# Side-chain requirements of a minibinder for a HEAT repeat protein

The target, a HEAT repeat domain-containing protein from Muribaculaceae, or possibly one domain of it: MEEVNRMLLTEIKRRFFVFRNGLIADTLRQQGSPYRYIFGLNLPQLSEIAKTIPHSADMAMALIDNDNTRESQLIAPLVFPNIEMTEAIAIEWLRKAKSTEAIDVFCLKQLRENSLAENIISEIQYSDSDLDRYAVLRLLFGLIPNKMDFAKRYALSELERNNDVTRFSAMQLLNEIEFIDADKTSQ

The starting design, a 67-residue minibinder: MKKDRERYKKIIADLIEFLKSGKPSSKAAKAALKAAKEAEEEVSKTDDPEIKELFFFYMDQLEFFLN

Computed backbone of the complex, before any changes:
Amino acid sequence: MEEVNRMLLTEIKRRFFVFRNGLIADTLRQQGSPYRYIFGLNLPQLSEIAKTIPHSADMAMALIDNDNTRESQLIAPLVFPNIEMTEAIAIEWLRKAKSTEAIDVFCLKQLRENSLAENIISEIQYSDSDLDRYAVLRLLFGLIPNKMDFAKRYALSELERNNDVTRFSAMQLLNEIEFIDADKTSQ
Amino acid sequence: MKKDRERYKKIIADLIEFLKSGKPSSKAAKAALKAAKEAEEEVSKTDDPEIKELFFFYMDQLEFFLN
Repeated sequence: MEEVNRMLLTEIKRRFFVFRNGLIADTLRQQGSPYRYIFGLNLPQLSEIAKTIPHSADMAMALIDNDNTRESQLIAPLVFPNIEMTEAIAIEWLRKAKSTEAIDVFCLKQLRENSLAENIISEIQYSDSDLDRYAVLRLLFGLIPNKMDFAKRYALSELERNNDVTRFSAMQLLNEIEFIDADKTSQ
Repeated sequence: MKKDRERYKKIIADLIEFLKSGKPSSKAAKAALKAAKEAEEEVSKTDDPEIKELFFFYMDQLEFFLN
């Protein structure tokens, strides 16, 4: 397990390096990406790399544990076998993610189409973590038009907090709620 | 040209806005992707490598999320 995974992780990093884009990496860092290493790959490139590596919980957890490398945390949700996803694993994952980008990919690929989102929100909705509150907003995007009243209250509370990590997503969630209401009445 | 650069920068800014909001499935996000797709060929021919790289990076990112 350890030796095979270490060899695979070394090869995966080499693939990131081969496809690196310095201009994109510089732009991401200027926009506040927190990682020590940024290679600048886009998600379709990471998806192609993911097709060539083992899809296992062990591999995915090793990839998310590498919180020094942007691409390692982004590719991890692409190789986790979704049938094995649980509330406990998802909460652990969210605690390891270092960026809103890593949370976005995780929520999209592992949580968009399962019932875990409400349970996760229930568990972390009162967290002091900026990234946890960002994740709640992200999950609520996937739940509306269900839970509209809760989503509206939560987003308004986050706007009042005026936190740089959450305020733009909170504003956009409110706009999406208004869009849904306006679309229904314009029919 | 300068007008073309400003137009492409505006498309890039719109793509970034929807990616940062977590709003990939909205009607507005789909419209932003459609606008980028309509400009794709002319951007691919531009001599501005920064615009070209950022445009395709963010267009591909938003398209990935809209799947």

The site has two parts. Binder helix 3 lies along a largely nonpolar stretch of the target that includes Leu23, Ile24, Leu43, Val105 and Leu108. Binder helices 1 and 2 and the loop between them meet a more polar face around the target's Arg138, Phe141, Gln172 and Glu176. All structures and binding outcomes here are computed, and none comes from an assay.

## The start of helix 2 and the edge of helix 3

The first mutant carries K27R. Binder Lys27 rests against the target's Phe179 and forms a salt bridge with its Asp183. This variant is predicted to bind more avidly than the starting design, and it becomes the running best. Arg27 keeps the bridge but not the Phe179 contact, so the gain may reflect how well a guanidinium group pairs with a carboxylate.

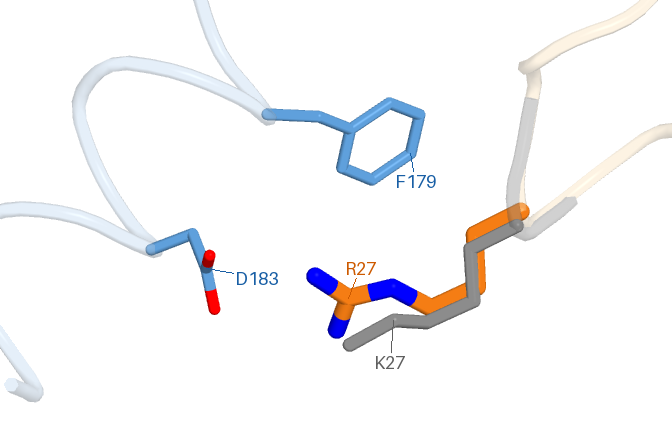
K27R beside target Phe179 and Asp183, with the old side chain in gray, the new one in orange and target residues in blue. Throughout, dashed lines are the polar contacts of just the one model drawn; some don't hold up in repeat predictions, and the text doesn't count them.

E38D and D60N come next. Binder Glu38, in helix 2, has no stable partner, while Asp60, in helix 3, touches the target's Pro44. The mutant looks like a better binder in the model, and both edits are kept. The contacts are unchanged and do not explain the gain, though a neutral amide may be easier to bury against proline than a charge.

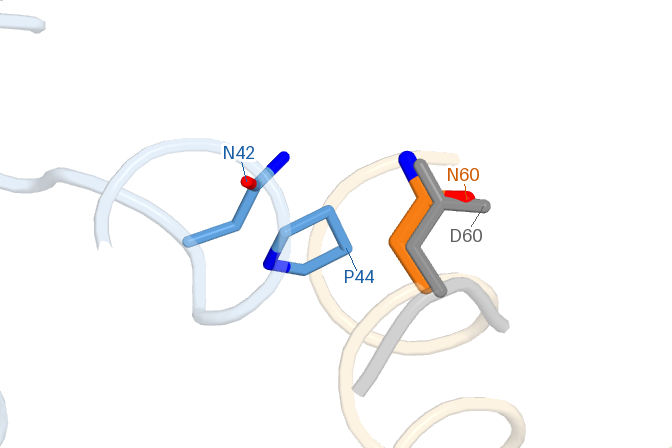
D60N with target Asn42 and Pro44.

## Helix 1 and the nonpolar face of helix 3

K20R, S21A and F57Q are combined. Binder Lys20 touches target Phe168, Ser21 meets target Gln172 and makes a backbone hydrogen bond to Ser169, and Phe57 sits against the target's Ile24, Leu28 and Asn42. The predicted result is much weaker binding, and the edits are dropped. No reliable pose emerges. Losing a ring from a nonpolar patch is a plausible cause, but the helix 1 edits may contribute.

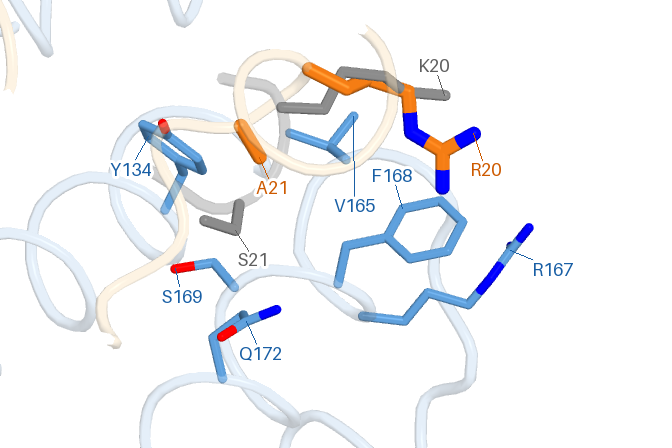
K20R and S21A laid onto the earlier pose, near target Phe168, Ser169 and Gln172.

L54E and F65Q alter binder Leu54, which contacts the target's Leu23 and Thr27, and Phe65, which nestles among its Leu43, Asp104, Val105 and Leu108. The computed effect on binding is strongly unfavorable, so neither is retained. The model cannot place this mutant with confidence, probably because polar groups give up water here and gain little in return.

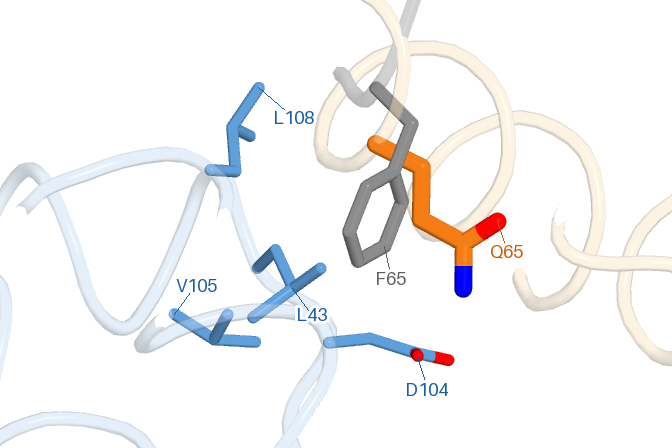
F65Q laid onto the earlier pose, with target Leu43, Asp104, Val105 and Leu108.

Another mutant joins E17D, F57L and F64M. Binder Glu17 has no persistent contact at this stage, Phe57 covers the target's Ile24 patch, and Phe64 lies on its Leu43, Leu108 and Lys109. With these edits in place, predicted binding falls sharply, and the running best stands. The pose is again undefined. Both rings give way to nonpolar residues, which suggests that shape matters as well as hydrophobicity.

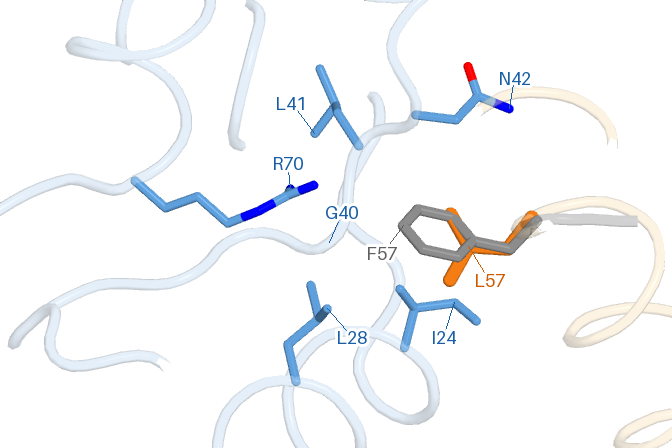
F57L laid onto the earlier pose, with target Ile24, Leu28 and Asn42.

## The loop and its counterparts on helix 3

K23A, E53Q and Q61N span both parts of the site. Binder Lys23 touches target Phe141, Glu53 hydrogen-bonds to target Asn21, and Gln61 lies against the target's Asn42 and Leu43, bonding to the latter's backbone. This mutant is expected to gain affinity, and all three edits go forward. The contacts persist, and Gln53 adds one with target Leu23. Binder Ser26 and Phe57 also reach the target's Phe141 and Leu41, respectively. Shorter or uncharged side chains may allow a closer fit, though no edit can be credited alone.

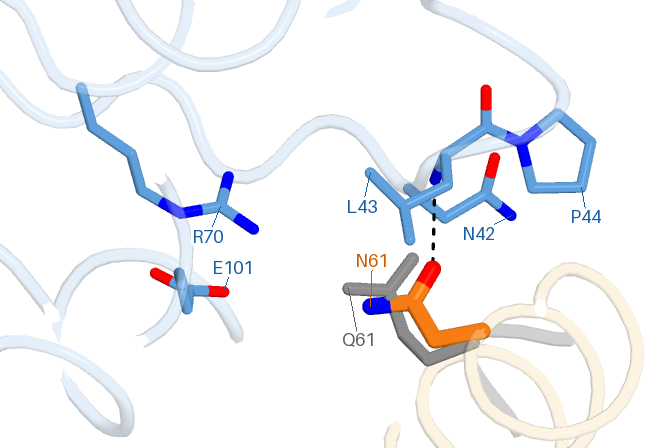
Q61N with target Asn42, Leu43 and Pro44.

R27E is paired with E50F. Binder Arg27 now touches target Phe179 and makes a backbone hydrogen bond to Glu176, while Glu50 rests on target Leu23. The variant is predicted to bind far less avidly than the running best and is discarded. The pose shifts, neither new residue finds a lasting partner, and binder Gly22, Ser26 and Gln53 lose contacts. Repulsion between Glu27 and the target's nearby acids is one possible cause.

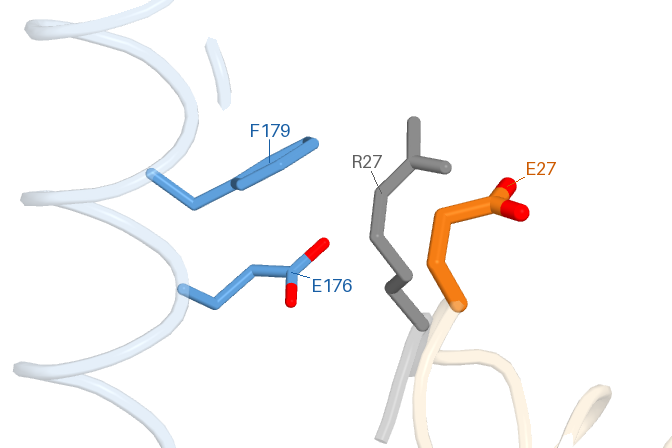
R27E with target Glu176 and Phe179.

F57Q and F65S replace the binder rings on the target's Ile24 and Val105 patches. The mutant looks like a much worse binder in the prediction and is set aside. It has no dependable pose, as might be expected when smaller polar residues leave nonpolar surface uncovered.

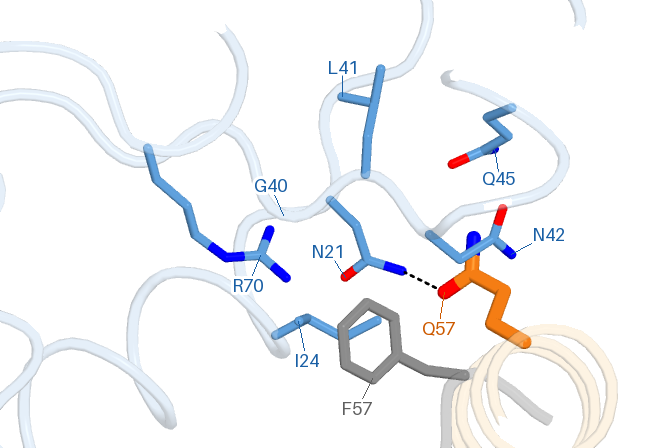
F57Q with target Ile24, Leu41 and Asn42.

E50D and N61V change binder Glu50, beside target Leu23, and Asn61, which bonds to the backbone of target Leu43. Here the model predicts much poorer binding, and the running best is unchanged. No convincing complex forms. Valine cannot make the side-chain hydrogen bond available to both glutamine and asparagine, although shortening residue 50 could also matter.

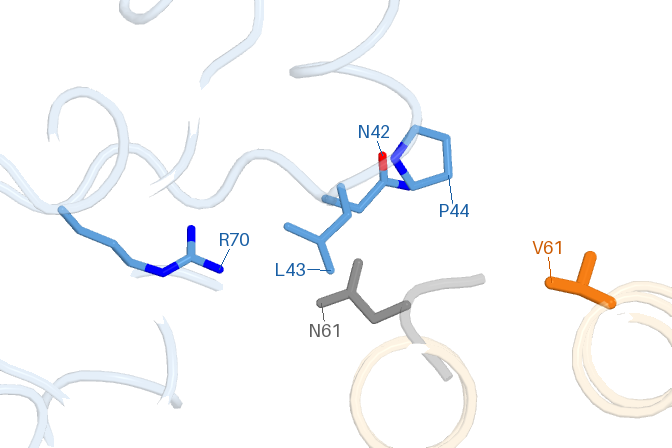
N61V laid onto the earlier pose, with target Asn42 and Leu43.

E17R, S21N and F57M follow. Binder Glu17 and Ser21 both touch target Phe168, Ser21 also engages the target's Ser169 and Gln172, and Phe57 spans its Ile24, Leu28, Leu41 and Asn42. The modelled effect is heavily unfavorable, and the mutant is dropped. Arg17 and Asn21 of the binder touch only Phe168, and Met57 loses both leucines. Binder Lys20 gains a backbone hydrogen bond to target Thr100, which apparently cannot offset the thinner packing.

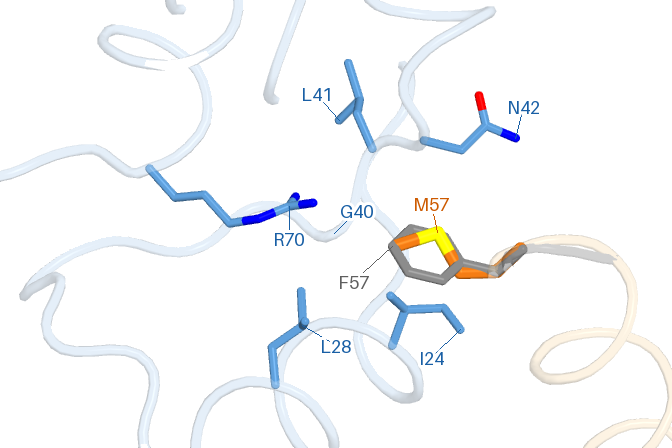
F57M with target Ile24, Leu28, Leu41 and Asn42.

## Around target Phe141 and Gln172, and along helix 3

P24T and S26T both lie in the loop, where binder Pro24 leans on target Arg138 and Ser26 on target Phe141. With these edits, predicted binding rises, giving a new running best. Thr24 hydrogen-bonds to Arg138, and Thr26 touches Glu176 as well as Phe141. Binder Glu17 and Ala23 gain contacts with target Gln172, while Arg27 leaves target Phe179. Threonine probably suits this mixed surface by offering both a hydroxyl and a methyl group.

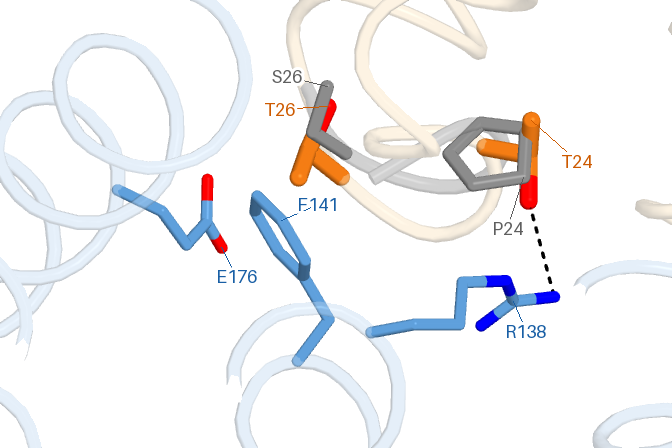
P24T and S26T with target Arg138, Phe141 and Glu176.

A23K and F64Y alter binder Ala23, against the target's Phe141 and Gln172, and Phe64, against its Leu43, Pro44, Leu108 and Lys109. The mutant is expected to lose affinity and is not kept. Lys23 gains a salt bridge to target Glu176 and a hydrogen bond to Gln172, while Tyr64 trades target Lys109 for Ser47. Binder Glu17 and Arg27 pick up contacts, but Phe18, Gly22 and Thr26 lose some. Lysine may crowd the loop, consistent with the earlier gain that included K23A, but the tyrosine could equally be responsible.

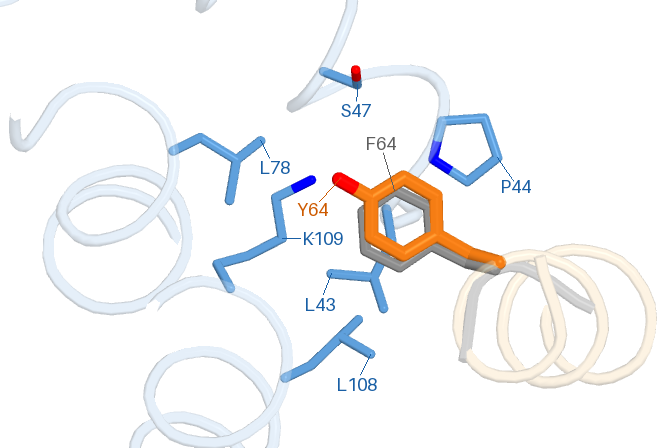
F64Y with target Leu43, Pro44, Ser47, Leu108 and Lys109.

E17S and F57V shorten binder Glu17, now hydrogen-bonded to target Gln172, and Phe57, on the target's Ile24, Leu28 and Asn42. The variant is predicted to bind much less avidly and is rejected. Its placement is uncertain. Every mutant lacking Phe57 fares badly, which implicates the ring, although each carries other edits too.

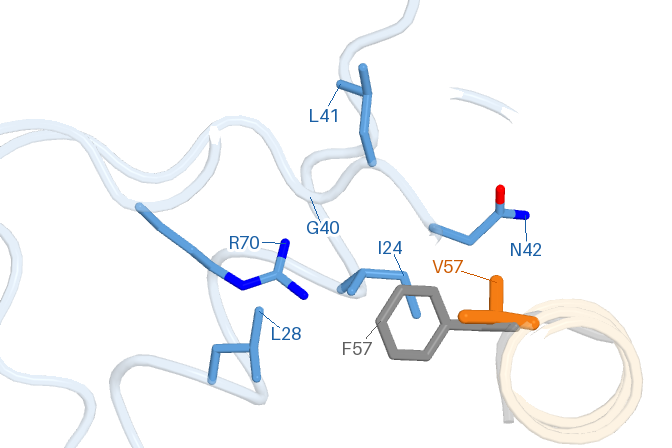
F57V with target Ile24, Leu28 and Asn42.

S25T and T26D change binder Ser25, which only grazes target Phe141, and Thr26, which contacts the target's Phe141 and Glu176. In the model this looks like a far worse binder, and neither edit survives. Thr25 reaches Glu176 and binder Thr24 and Arg27 gain contacts, but Asp26 has no partner, and helix 1 loses contacts with the target's Ser169 and Gln172. An acid near Glu176 may force the loop to rearrange.

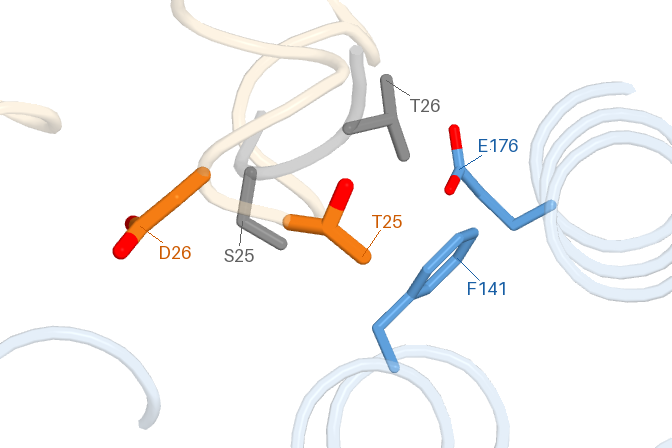
S25T and T26D with target Phe141 and Glu176.

F18R replaces the helix 1 ring that rests on target Gln172. Predicted binding is much weaker, and the edit is dropped. Arg18 holds no contact, and although binder Thr24 reaches target Phe141, Ser21 loses the target's Phe168 and Ser169, and Gly22 its bond to target Tyr134. This lone edit suggests that Phe18 helps position the end of helix 1 and the loop.

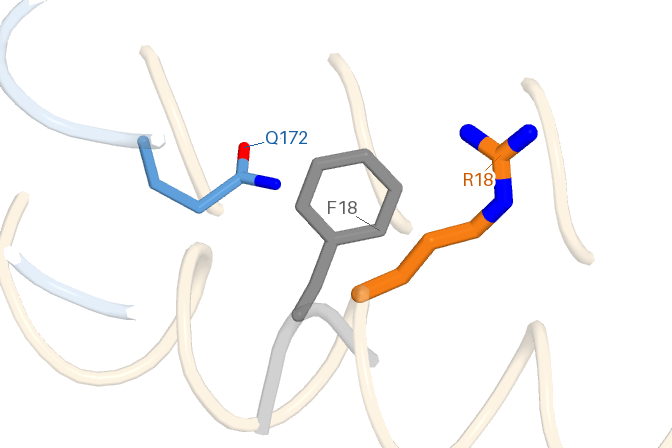
F18R with target Gln172.

## What the target asks of a binder

The best design carries K23A, P24T, S26T, K27R, E38D, E53Q, D60N and Q61N. It is predicted to bind far better than the starting design, with a confidently modelled interface.

Its sequence: MKKDRERYKKIIADLIEFLKSGATSTRAAKAALKAAKDAEEEVSKTDDPEIKQLFFFYMNNLEFFLN

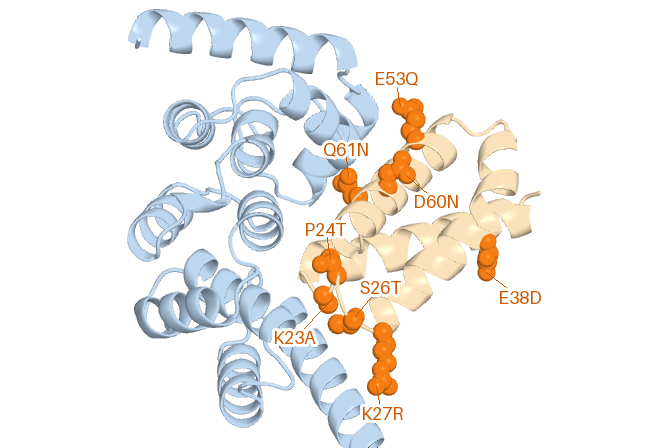
The final complex, with the target in pale blue, the binder in pale orange and side chains that differ from the start as orange spheres.

On binder helix 3, the predictions favor phenylalanine at 57, 64 and 65 and leucine at 54 to cover the target's nonpolar surface. They favor neutral amides at 53, 60 and 61, the last bonding to the backbone of target Leu43. Across the site, they favor binder Phe18 and Ser21 beside target Gln172, alanine at 23, threonine at 24 and 26, and arginine at 27 facing target Asp183.

They disfavor smaller or polar replacements for the binder's rings, acids at 26 or 27, and loss of the amide at 61. Only the preferences at 18 and for arginine over lysine at 27 rest on single edits; the rest are inferred from combinations.